# Substitutions in a minibinder against dephospho-CoA kinase

The target is dephospho-CoA kinase, the enzyme that catalyses the last reaction of coenzyme A biosynthesis. The starting binder is an 80-residue helical protein.

Target sequence: MIIGLTGGIGSGKTTVAKLFEKFDKVAVYVADVEAKRIMNSCKIVQKKLIEAFGPETFLQNEINKEYLGSIVFNNRKKLDLLNRIVHPAVHKDFEGYVFKNKDKMYIVYESAILFESRKTKKFDFLISVFVAVEERIKRVVERDKTSKKAVLARVNSQWREDKKILLSNYVIYNTTLKSTEDQVQYIHNILTKKQA

Starting binder: QRESFAEEIEKFLEKLSPEERAAFVQKMVEQAEKKNLSPEKLAALERFKKLAEGVEYDPSVELPEELERMLEIIDFFGLN

Backbone model:
């Protein structure tokens, strides 16, 4: 059973992934972390990257992050080229990870927009992580010395997050660590019953 | 004679609407607060903040997926 874990920048999805990893018989695959490892260790990927972006792509056998970042940052064609090399390698590595962890109750795939697969339907379930509206309001009220009512009028334009909620099987609202832990525990209990 | 990653970011920021620029820079600052940046990276961050001055951050402004992807590129490659 494979669980997709998504969330926007600053949502706290990495914290949620770490909480899931604490459960017995649960494994977590962090796509960004493994992509960096693959780029620095897989000779086939390194060769393709050098062919695509030149020998400056590597400094002393490590990815030249400044060089690649500057090339792909505001160039969709170059980003797509990078992803055509990296995405298949991450996919293959994840298949090996699933095989190594086939004894696990479930596997959480923490996705990122940068290396996101178009075939998100490969997940048995999708979990989306959001920063709670009240916590976001509290931070802005304190920073800007403004009213809660004024912030609420602005926050109601979160329709894109509502679409993500409708596409998700489960939702985690990242608030306090304790509340987030309780939500993770609740979902874990549901997932273990589905495996029973 | 390639432009630095910071110079590419600066040029991009200048093309954004004032509201999007303020939101983008705020998210960059939040990412950077979790890291130990070199003096060069700190200086670049201060230049980015200056480009966003004069516009109040509006938390209701959601960045399009394209801009969020650019923030991920900065996080993955740039601010270390």
């Amino acid at each position: 059973m494979i669980i997709g874990l998504t969330g926007g920048i600053g949502s706290g999805k990495t914290t949620v992934a770490k909480l899931f990893e604490k459960f017995d018989k649960v494994a977590v695959y962090v796509a960004d972390v493994e992509a960096k490892r693959i780029m620095n260790s897989c000779k086939i990927v390194q060769k393709k990257l050098i062919e695509a972006f030149g020998p400056e792509t590597f400094l002393q056998n490590e990815i030249n992050k400044e060089y690649l970042g500057s090339i792909v940052f505001n160039n969709r064609k170059k980003l797509d080229l990078l992803n055509r090399i990296v995405h298949p390698a991450v996919h293959k590595d994840f298949e090996g990870y699933v095989f190594k962890n086939k004894d696990k109750m479930y596997i959480v795939y923490e996705s990122a927009i940068l290396f996101e697969s178009r075939k998100t339907k490969k997940f048995d379930f999708l979990i989306s992580v959001f920063v709670a509206v009240e916590e976001r309001i509290k931070r802005v009220v304190e920073r800007d010395k403004t009213s809660k009512k004024a912030v609420l009028a602005r926050v109601n334009s979160q329709w894109r997050e509502d679409k993500k909620i409708l596409l998700s099987n489960y939702v985690i609202y990242n608030t306090t660590l304790k509340s987030t832990e309780d939500q993770v525990q609740y979902i874990h209990n549901i997932l273990t019953k589905k495996q029973a | 004679q390639r432009e630095s990653f910071a110079e590419e970011i600066e040029k991009f920021l200048e093309k954004l609407s004032p509201e999007e620029r303020a939101a983008f820079v705020q998210k960059m600052v939040e990412q950077a607060e979790k890291k130990n940046l070199s003096p060069e990276k700190l200086a670049a961050l201060e230049r980015f903040k200056k480009l966003a001055e004069g516009v109040e951050y509006d938390p209701s402004v959601e960045l399009p997926e394209e801009l969020e992807r650019m923030l991920e590129i900065i996080d993955f490659f740039g601010l270390n």

The site is largely helical. It includes the target's K65–L82 stretch, with the aromatic F73, and a hydrophobic group formed by M39, I113, L114 and F115. The target's I9 lies in a loop, and R136, V140, R143 and R160 make up a mostly basic flank.

At the start, binder helix 1 meets target F73 through F5, I9 and F12, while helix 4 presents I73, I74, F76 and F77 to the site. All structures and outcomes here come from a structural model and are plausible but untested predictions. Each step alters the running best, initially the starting binder, and is compared with it.

## Step 1: F5Y, E8R, E68T and F76L

Binder F5 rests against target E66, G69, S70 and F73, and binder E8 grazes S70 and F73. Binder E68 forms a salt bridge with target R160, while binder F76 lies against target D32, K36, M39, L114 and F115.

The variant scores far below the running best and is discarded. The model cannot place it reliably, so its contacts are unknown. Shrinking F76 and removing the salt bridge are plausible costs, but the four effects cannot be separated.

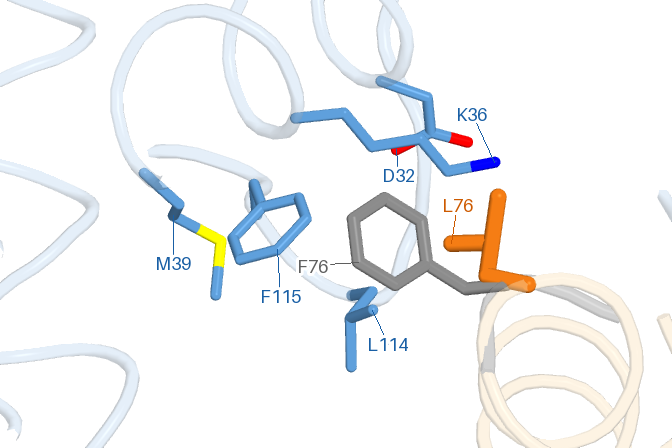
F76L laid onto the earlier design's pose, with the old side chain in gray, the new one in orange, and target D32, K36, M39, L114 and F115 in blue. Throughout, dashed lines are the polar contacts of just the one model drawn; the text follows the consensus of the predictions, so the two can differ.

## Step 2: F5Y

This substitution adds a hydroxyl to the binder ring that contacts target E66, G69, S70 and F73.

The design scores below the running best, and F5 stays. Y5 touches the same residues. Elsewhere, binder E72 gains a salt bridge with target K13, and binder F76 gains a backbone hydrogen bond to target K36. These contacts do not explain the decline, although the polar hydroxyl may be poorly accommodated in a spot that suits a plain ring.

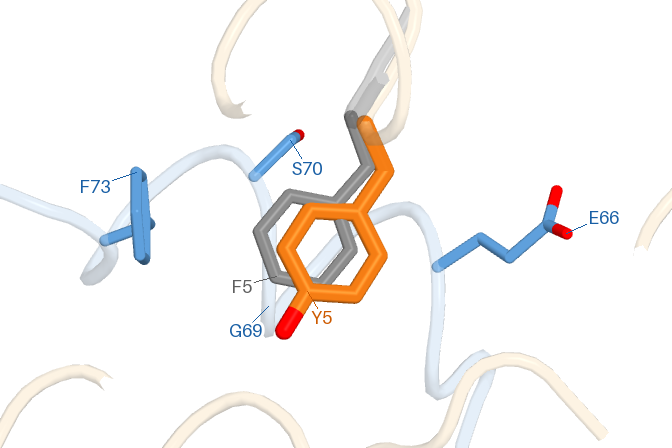
F5Y beside target E66, G69, S70 and F73.

## Step 3: E3P, F24N, S60T and P64V

Binder E3 only brushes target S70, and binder P64 brushes target R160. Binder F24, in helix 2, and S60, in a loop, make no lasting contact with the target.

The result falls far below the running best, with no dependable binding arrangement, and is dropped. Lost contacts offer little explanation. The cause may lie in the binder's own fold, since F24N makes a large hydrophobic residue polar and the proline changes alter backbone flexibility.

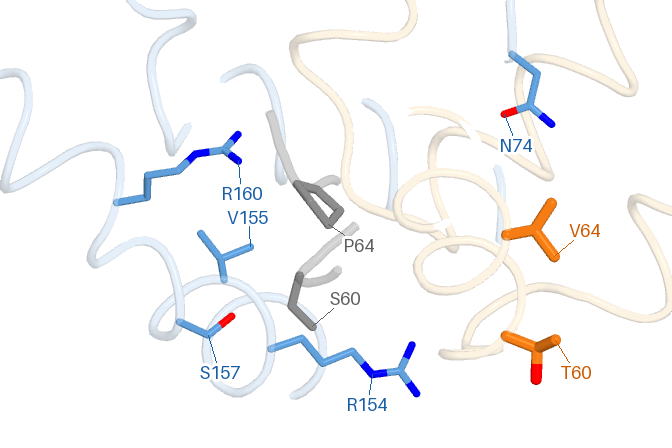
S60T and P64V laid onto the earlier design's pose, with target N74, R154, V155, S157 and R160.

## Step 4: P64S

Serine replaces the binder's loop proline, which lightly touches target R160.

The variant scores about level with the running best and is not adopted. S64 has no persistent target contact, which suggests that neither the proline ring nor its marginal contact is essential.

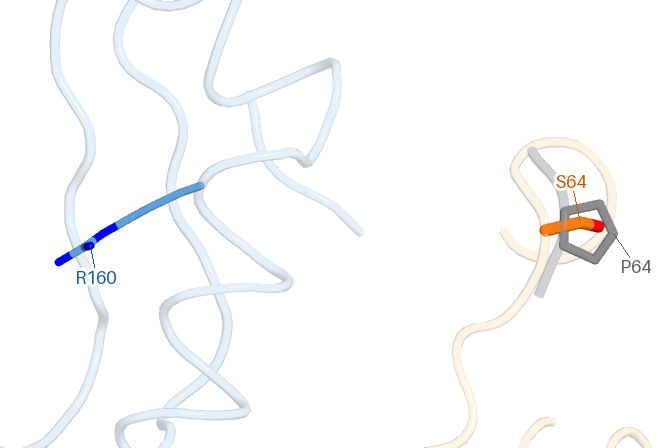
P64S near target R160.

## Step 5: F5L, F24M, E56Q and L63D

Binder F5 covers the target patch of E66, G69, S70 and F73, while binder F24 has no stable target partner. Binder E56 sits near the similarly charged target D144, and binder L63 makes a backbone hydrogen bond to target R160.

This combination scores far below the running best and is set aside. Its position on the target is uncertain. Any relief of repulsion from E56Q may be outweighed by losing the F5 ring or putting a charge in place of L63, but no single substitution can be blamed.

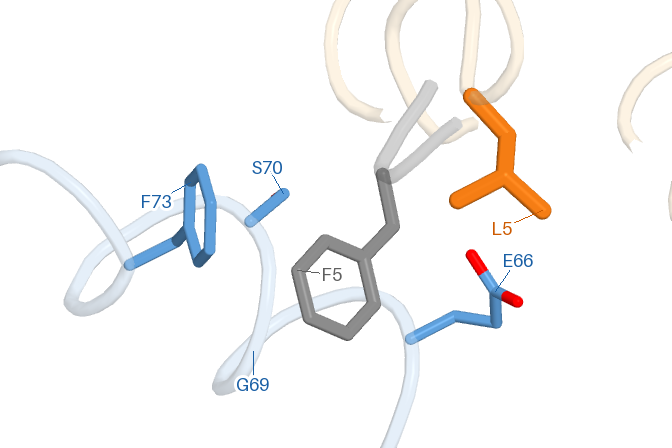
F5L laid onto the earlier design's pose, with target E66, G69, S70 and F73.

## Step 6: I9V, P59S, E62V and R69W

Binder I9 touches target F73, and binder P59 touches target V140. Binder E62 pairs with target R160, close to the acidic E161. Binder R69 contacts target L79 and I113 and lies near the positive R76.

The design lands far below the running best and is rejected. No trustworthy complex emerges. Trimming hydrophobic contacts, removing a salt bridge and inserting a bulky tryptophan could each contribute.

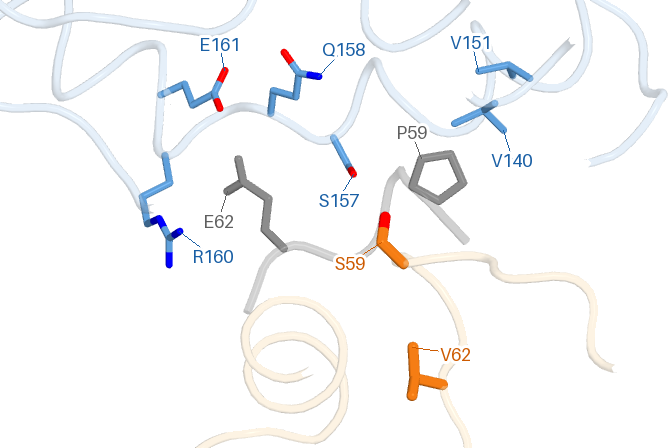
E62V and P59S laid onto the earlier design's pose, with target V140, V151, S157, Q158, R160 and E161.

## Step 7: E8S, E56Y, F76M and F77Q

Binder E8 skims target S70 and F73, and binder E56 neighbours target D144. In binder helix 4, F76 meets target D32, K36, M39, L114 and F115, while F77 meets target K65, L68, G69, V72 and L82.

The variant scores far below the running best and is not retained. The model finds no convincing placement for it. Losing both rings is a likely cause, especially with a polar glutamine facing leucine and valine, though neither change is tested alone.

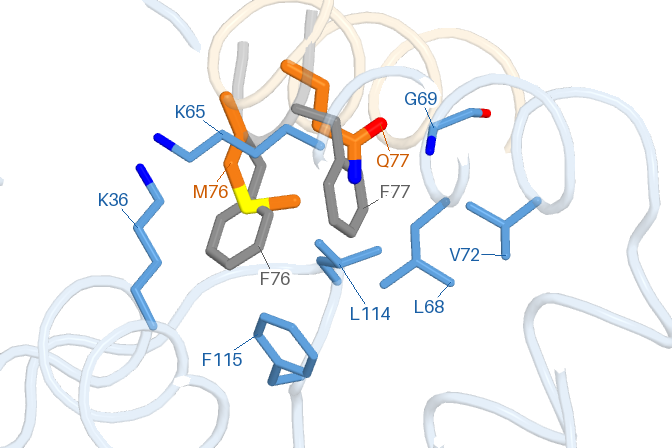
F77Q and F76M laid onto the earlier design's pose, with target K36, K65, L68, G69, V72, L114 and F115.

## Step 8: E62R

This substitution reverses the charge of binder E62, which forms a salt bridge with target R160 and lies near target E161.

The design scores roughly the same as the running best, so E62 remains. R62 contacts target Q158 and D162, forming a salt bridge with the latter. Binder Q26 and Y57 also come to touch target R136, and binder E30 forms a salt bridge with it. This part of the target offers both charges, so one ion pair probably stands in for another.

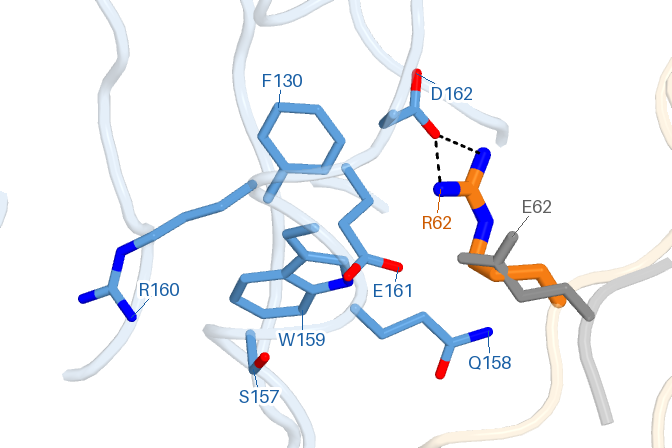
E62R among target F130, S157, Q158, W159, R160, E161 and D162.

## Step 9: G78Y

Binder G78, in helix 4 directly after F77, has no side chain and no consistent target contact.

With tyrosine here, the design scores above the running best and replaces it. Y78 lies against target E66, and binder N80 gains a backbone hydrogen bond to target K65. The ring probably extends the interface over the hydrocarbon part of the glutamate side chain. Replacing a flexible glycine may also steady the end of the helix.

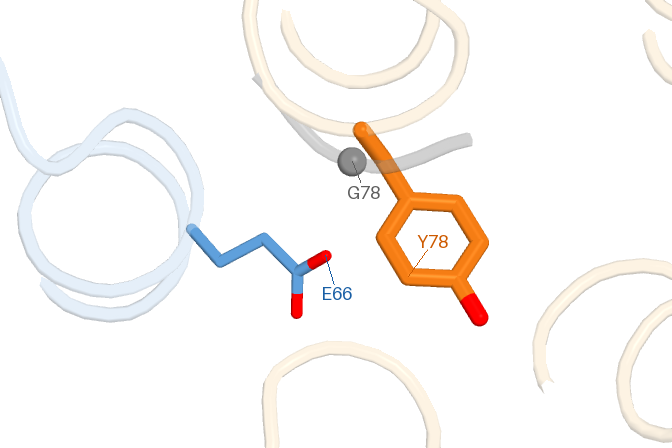
G78Y beside target E66.

## Step 10: E8I, Q31M, P64S and M70R

In the design carrying Y78, binder E8 makes slight contact with target S70 and F73, and binder Q31 touches target I9. Binder P64 has no regular target partner, while binder M70 rests against target F73 and N74.

The combination scores above the running best, and all four substitutions are carried forward. I8 now sits against target S70 and F73, M31 keeps the contact with target I9, and S64 remains unengaged. R70 still touches target F73 and adds hydrogen bonds to its backbone and to N74. Elsewhere, binder I9 loses target F73, binder I73 loses target L79, and binder E62 loses a hydrogen bond to target W159.

Isoleucine plausibly suits the aromatic F73 better than glutamate, and arginine offers both a long hydrocarbon stem and hydrogen-bond donors. The gain cannot be assigned to one substitution, although P64S alone makes little difference in step 4.

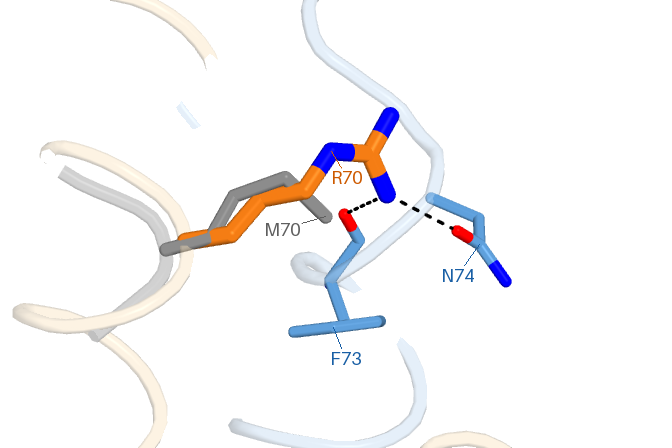
M70R beside target F73 and N74.

## Step 11: F5Y, K34A, Y57I and E62D

Binder F5 still contacts target E66, G69, S70 and F73, and binder K34 makes no sustained target contact. Binder Y57 lies against target V140 and R143, and binder E62 pairs with target R160.

The variant scores below the running best and is discarded. Y5 keeps the contacts of F5, while neither A34 nor I57 engages the target. The shorter D62 trades the salt bridge for a hydrogen bond to target W159, and binder I73 shifts from target V72 to L79. F5Y is unfavorable alone in step 2 and may contribute here, as may the contacts lost at positions 57 and 62.

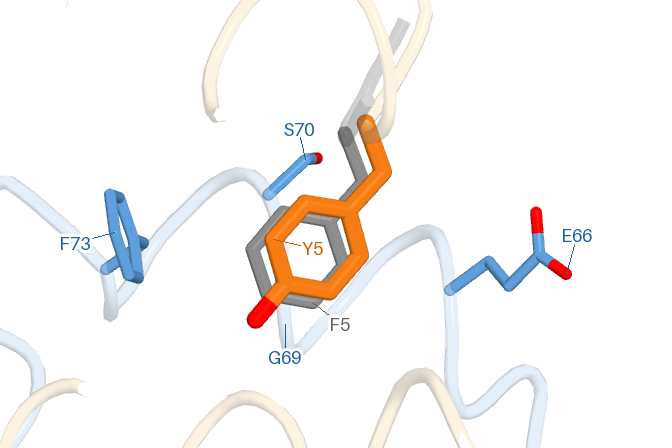
F5Y with target E66, G69, S70 and F73.

## Step 12: F5D

A short acidic side chain replaces the binder ring that spans target E66, G69, S70 and F73.

This single change scores far below the running best and is rejected. Of those partners, D5 retains only E66. Binder Y78 loses its own contact with target E66, while binder I73 gains target L114. Aspartate probably leaves the patch uncovered and brings a negative charge close to a glutamate.

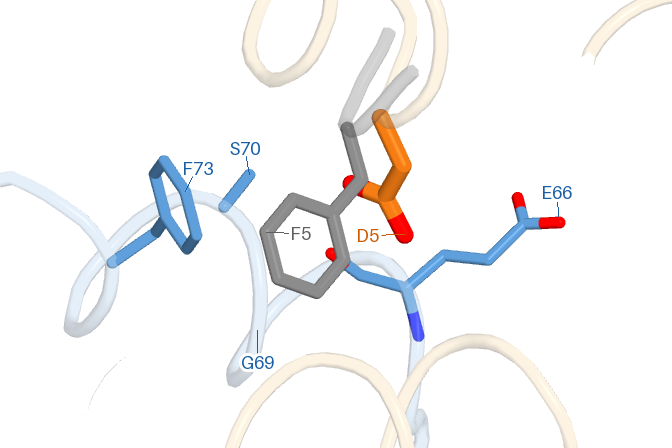
F5D with target E66, G69, S70 and F73.

## Step 13: F5H

Histidine puts a smaller, more polar ring in place of binder F5, opposite target E66, G69, S70 and F73.

The design scores below the running best, and phenylalanine is kept. H5 touches target G69 and S70 but no longer reaches E66 or F73. Binder I9 regains target F73, while binder P59 loses target V140. Together with the tyrosine and aspartate results, this suggests that the patch prefers a large, wholly nonpolar ring.

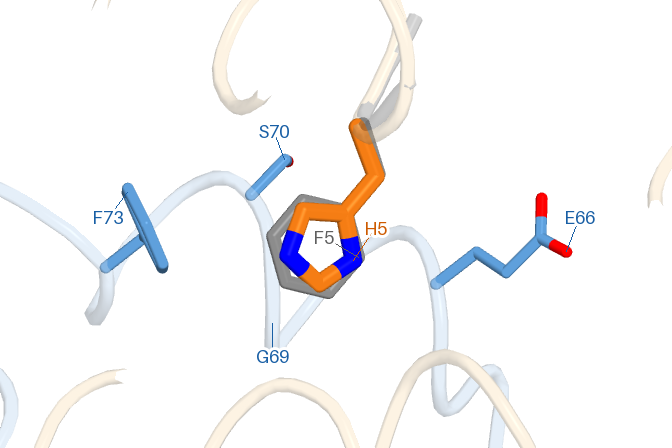
F5H with target E66, G69, S70 and F73.

## Step 14: S60T

This substitution adds a methyl group to binder S60, a loop residue that touches target Q158 in the running best.

The variant scores about even with the running best and is not taken up. T60 loses target Q158 and only grazes target R136, which suggests that the original contact contributes little.

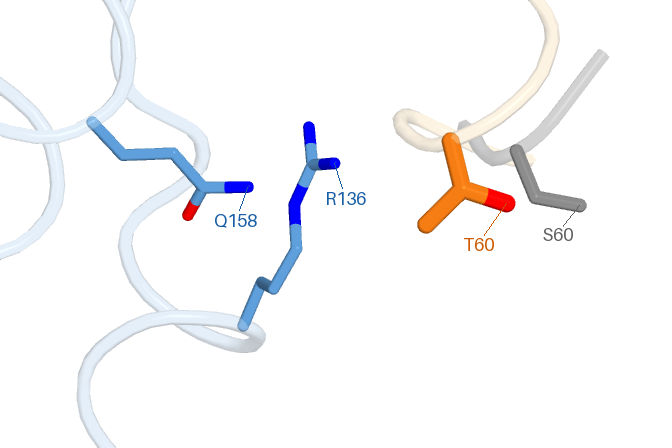
S60T near target R136 and Q158.

## Step 15: K27F

Binder K27, in helix 2, donates a hydrogen bond to the backbone of target I9.

With phenylalanine, the design scores neither clearly above nor clearly below the running best, and K27 stays. F27 lies against target I9, G10 and R136. The added surface contact may roughly offset the lost hydrogen bond.

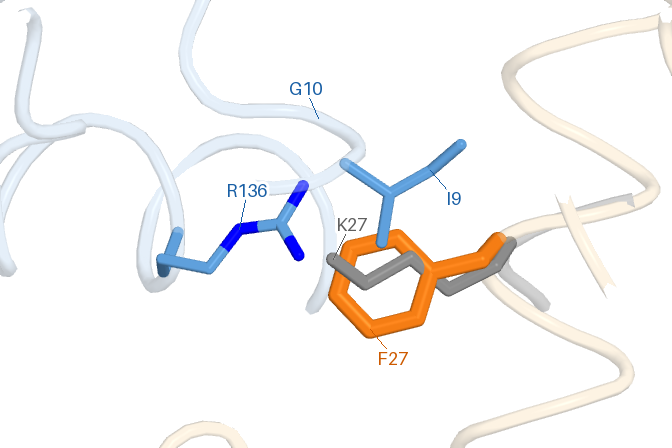
K27F beside target I9, G10 and R136.

## The final design

The best design overall comes from step 10 and carries E8I, Q31M, P64S, M70R and G78Y. It scores far above the starting binder, and the model predicts its interface with confidence.

Final binder: QRESFAEIIEKFLEKLSPEERAAFVQKMVEMAEKKNLSPEKLAALERFKKLAEGVEYDPSVELSEELERRLEIIDFFYLN

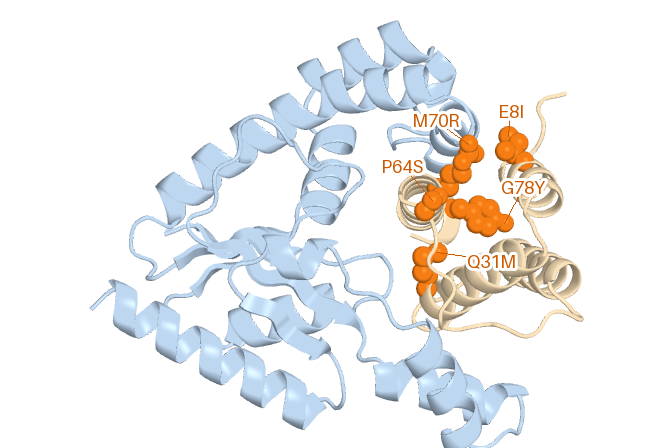
The whole final complex, with the target in pale blue, the binder in pale orange, and side chains that differ from the start as orange spheres.

## What this target wants from a binder

The predictions favor a hydrophobic surround for target F73, supplied by binder F5, I8, F12, I73 and I74. Position 5 has the clearest requirement: phenylalanine is preferred to tyrosine, histidine and especially aspartate. At position 70, the best design has an arginine that reaches the backbone of target F73 and the neighbouring N74, though its benefit, like that of I8, is seen only in combination.

Further along helix 4, the models favor large nonpolar rings. Binder F76 faces target M39, L114 and F115, and binder F77 faces target L68, L82 and L114, although the evidence for both comes from their contacts and from grouped substitutions. At position 78, tyrosine against target E66 is favored over glycine in a direct comparison. On another part of the site, binder M31, L71, E72 and D75 surround target I9.

The periphery appears more tolerant. Position 62 accepts either glutamate or arginine, each finding a salt-bridge partner, and the single substitutions at 27, 60 and 64 change little. The predictions argue mainly against polar or charged side chains at position 5 and, less directly, against giving up the rings at 76 and 77.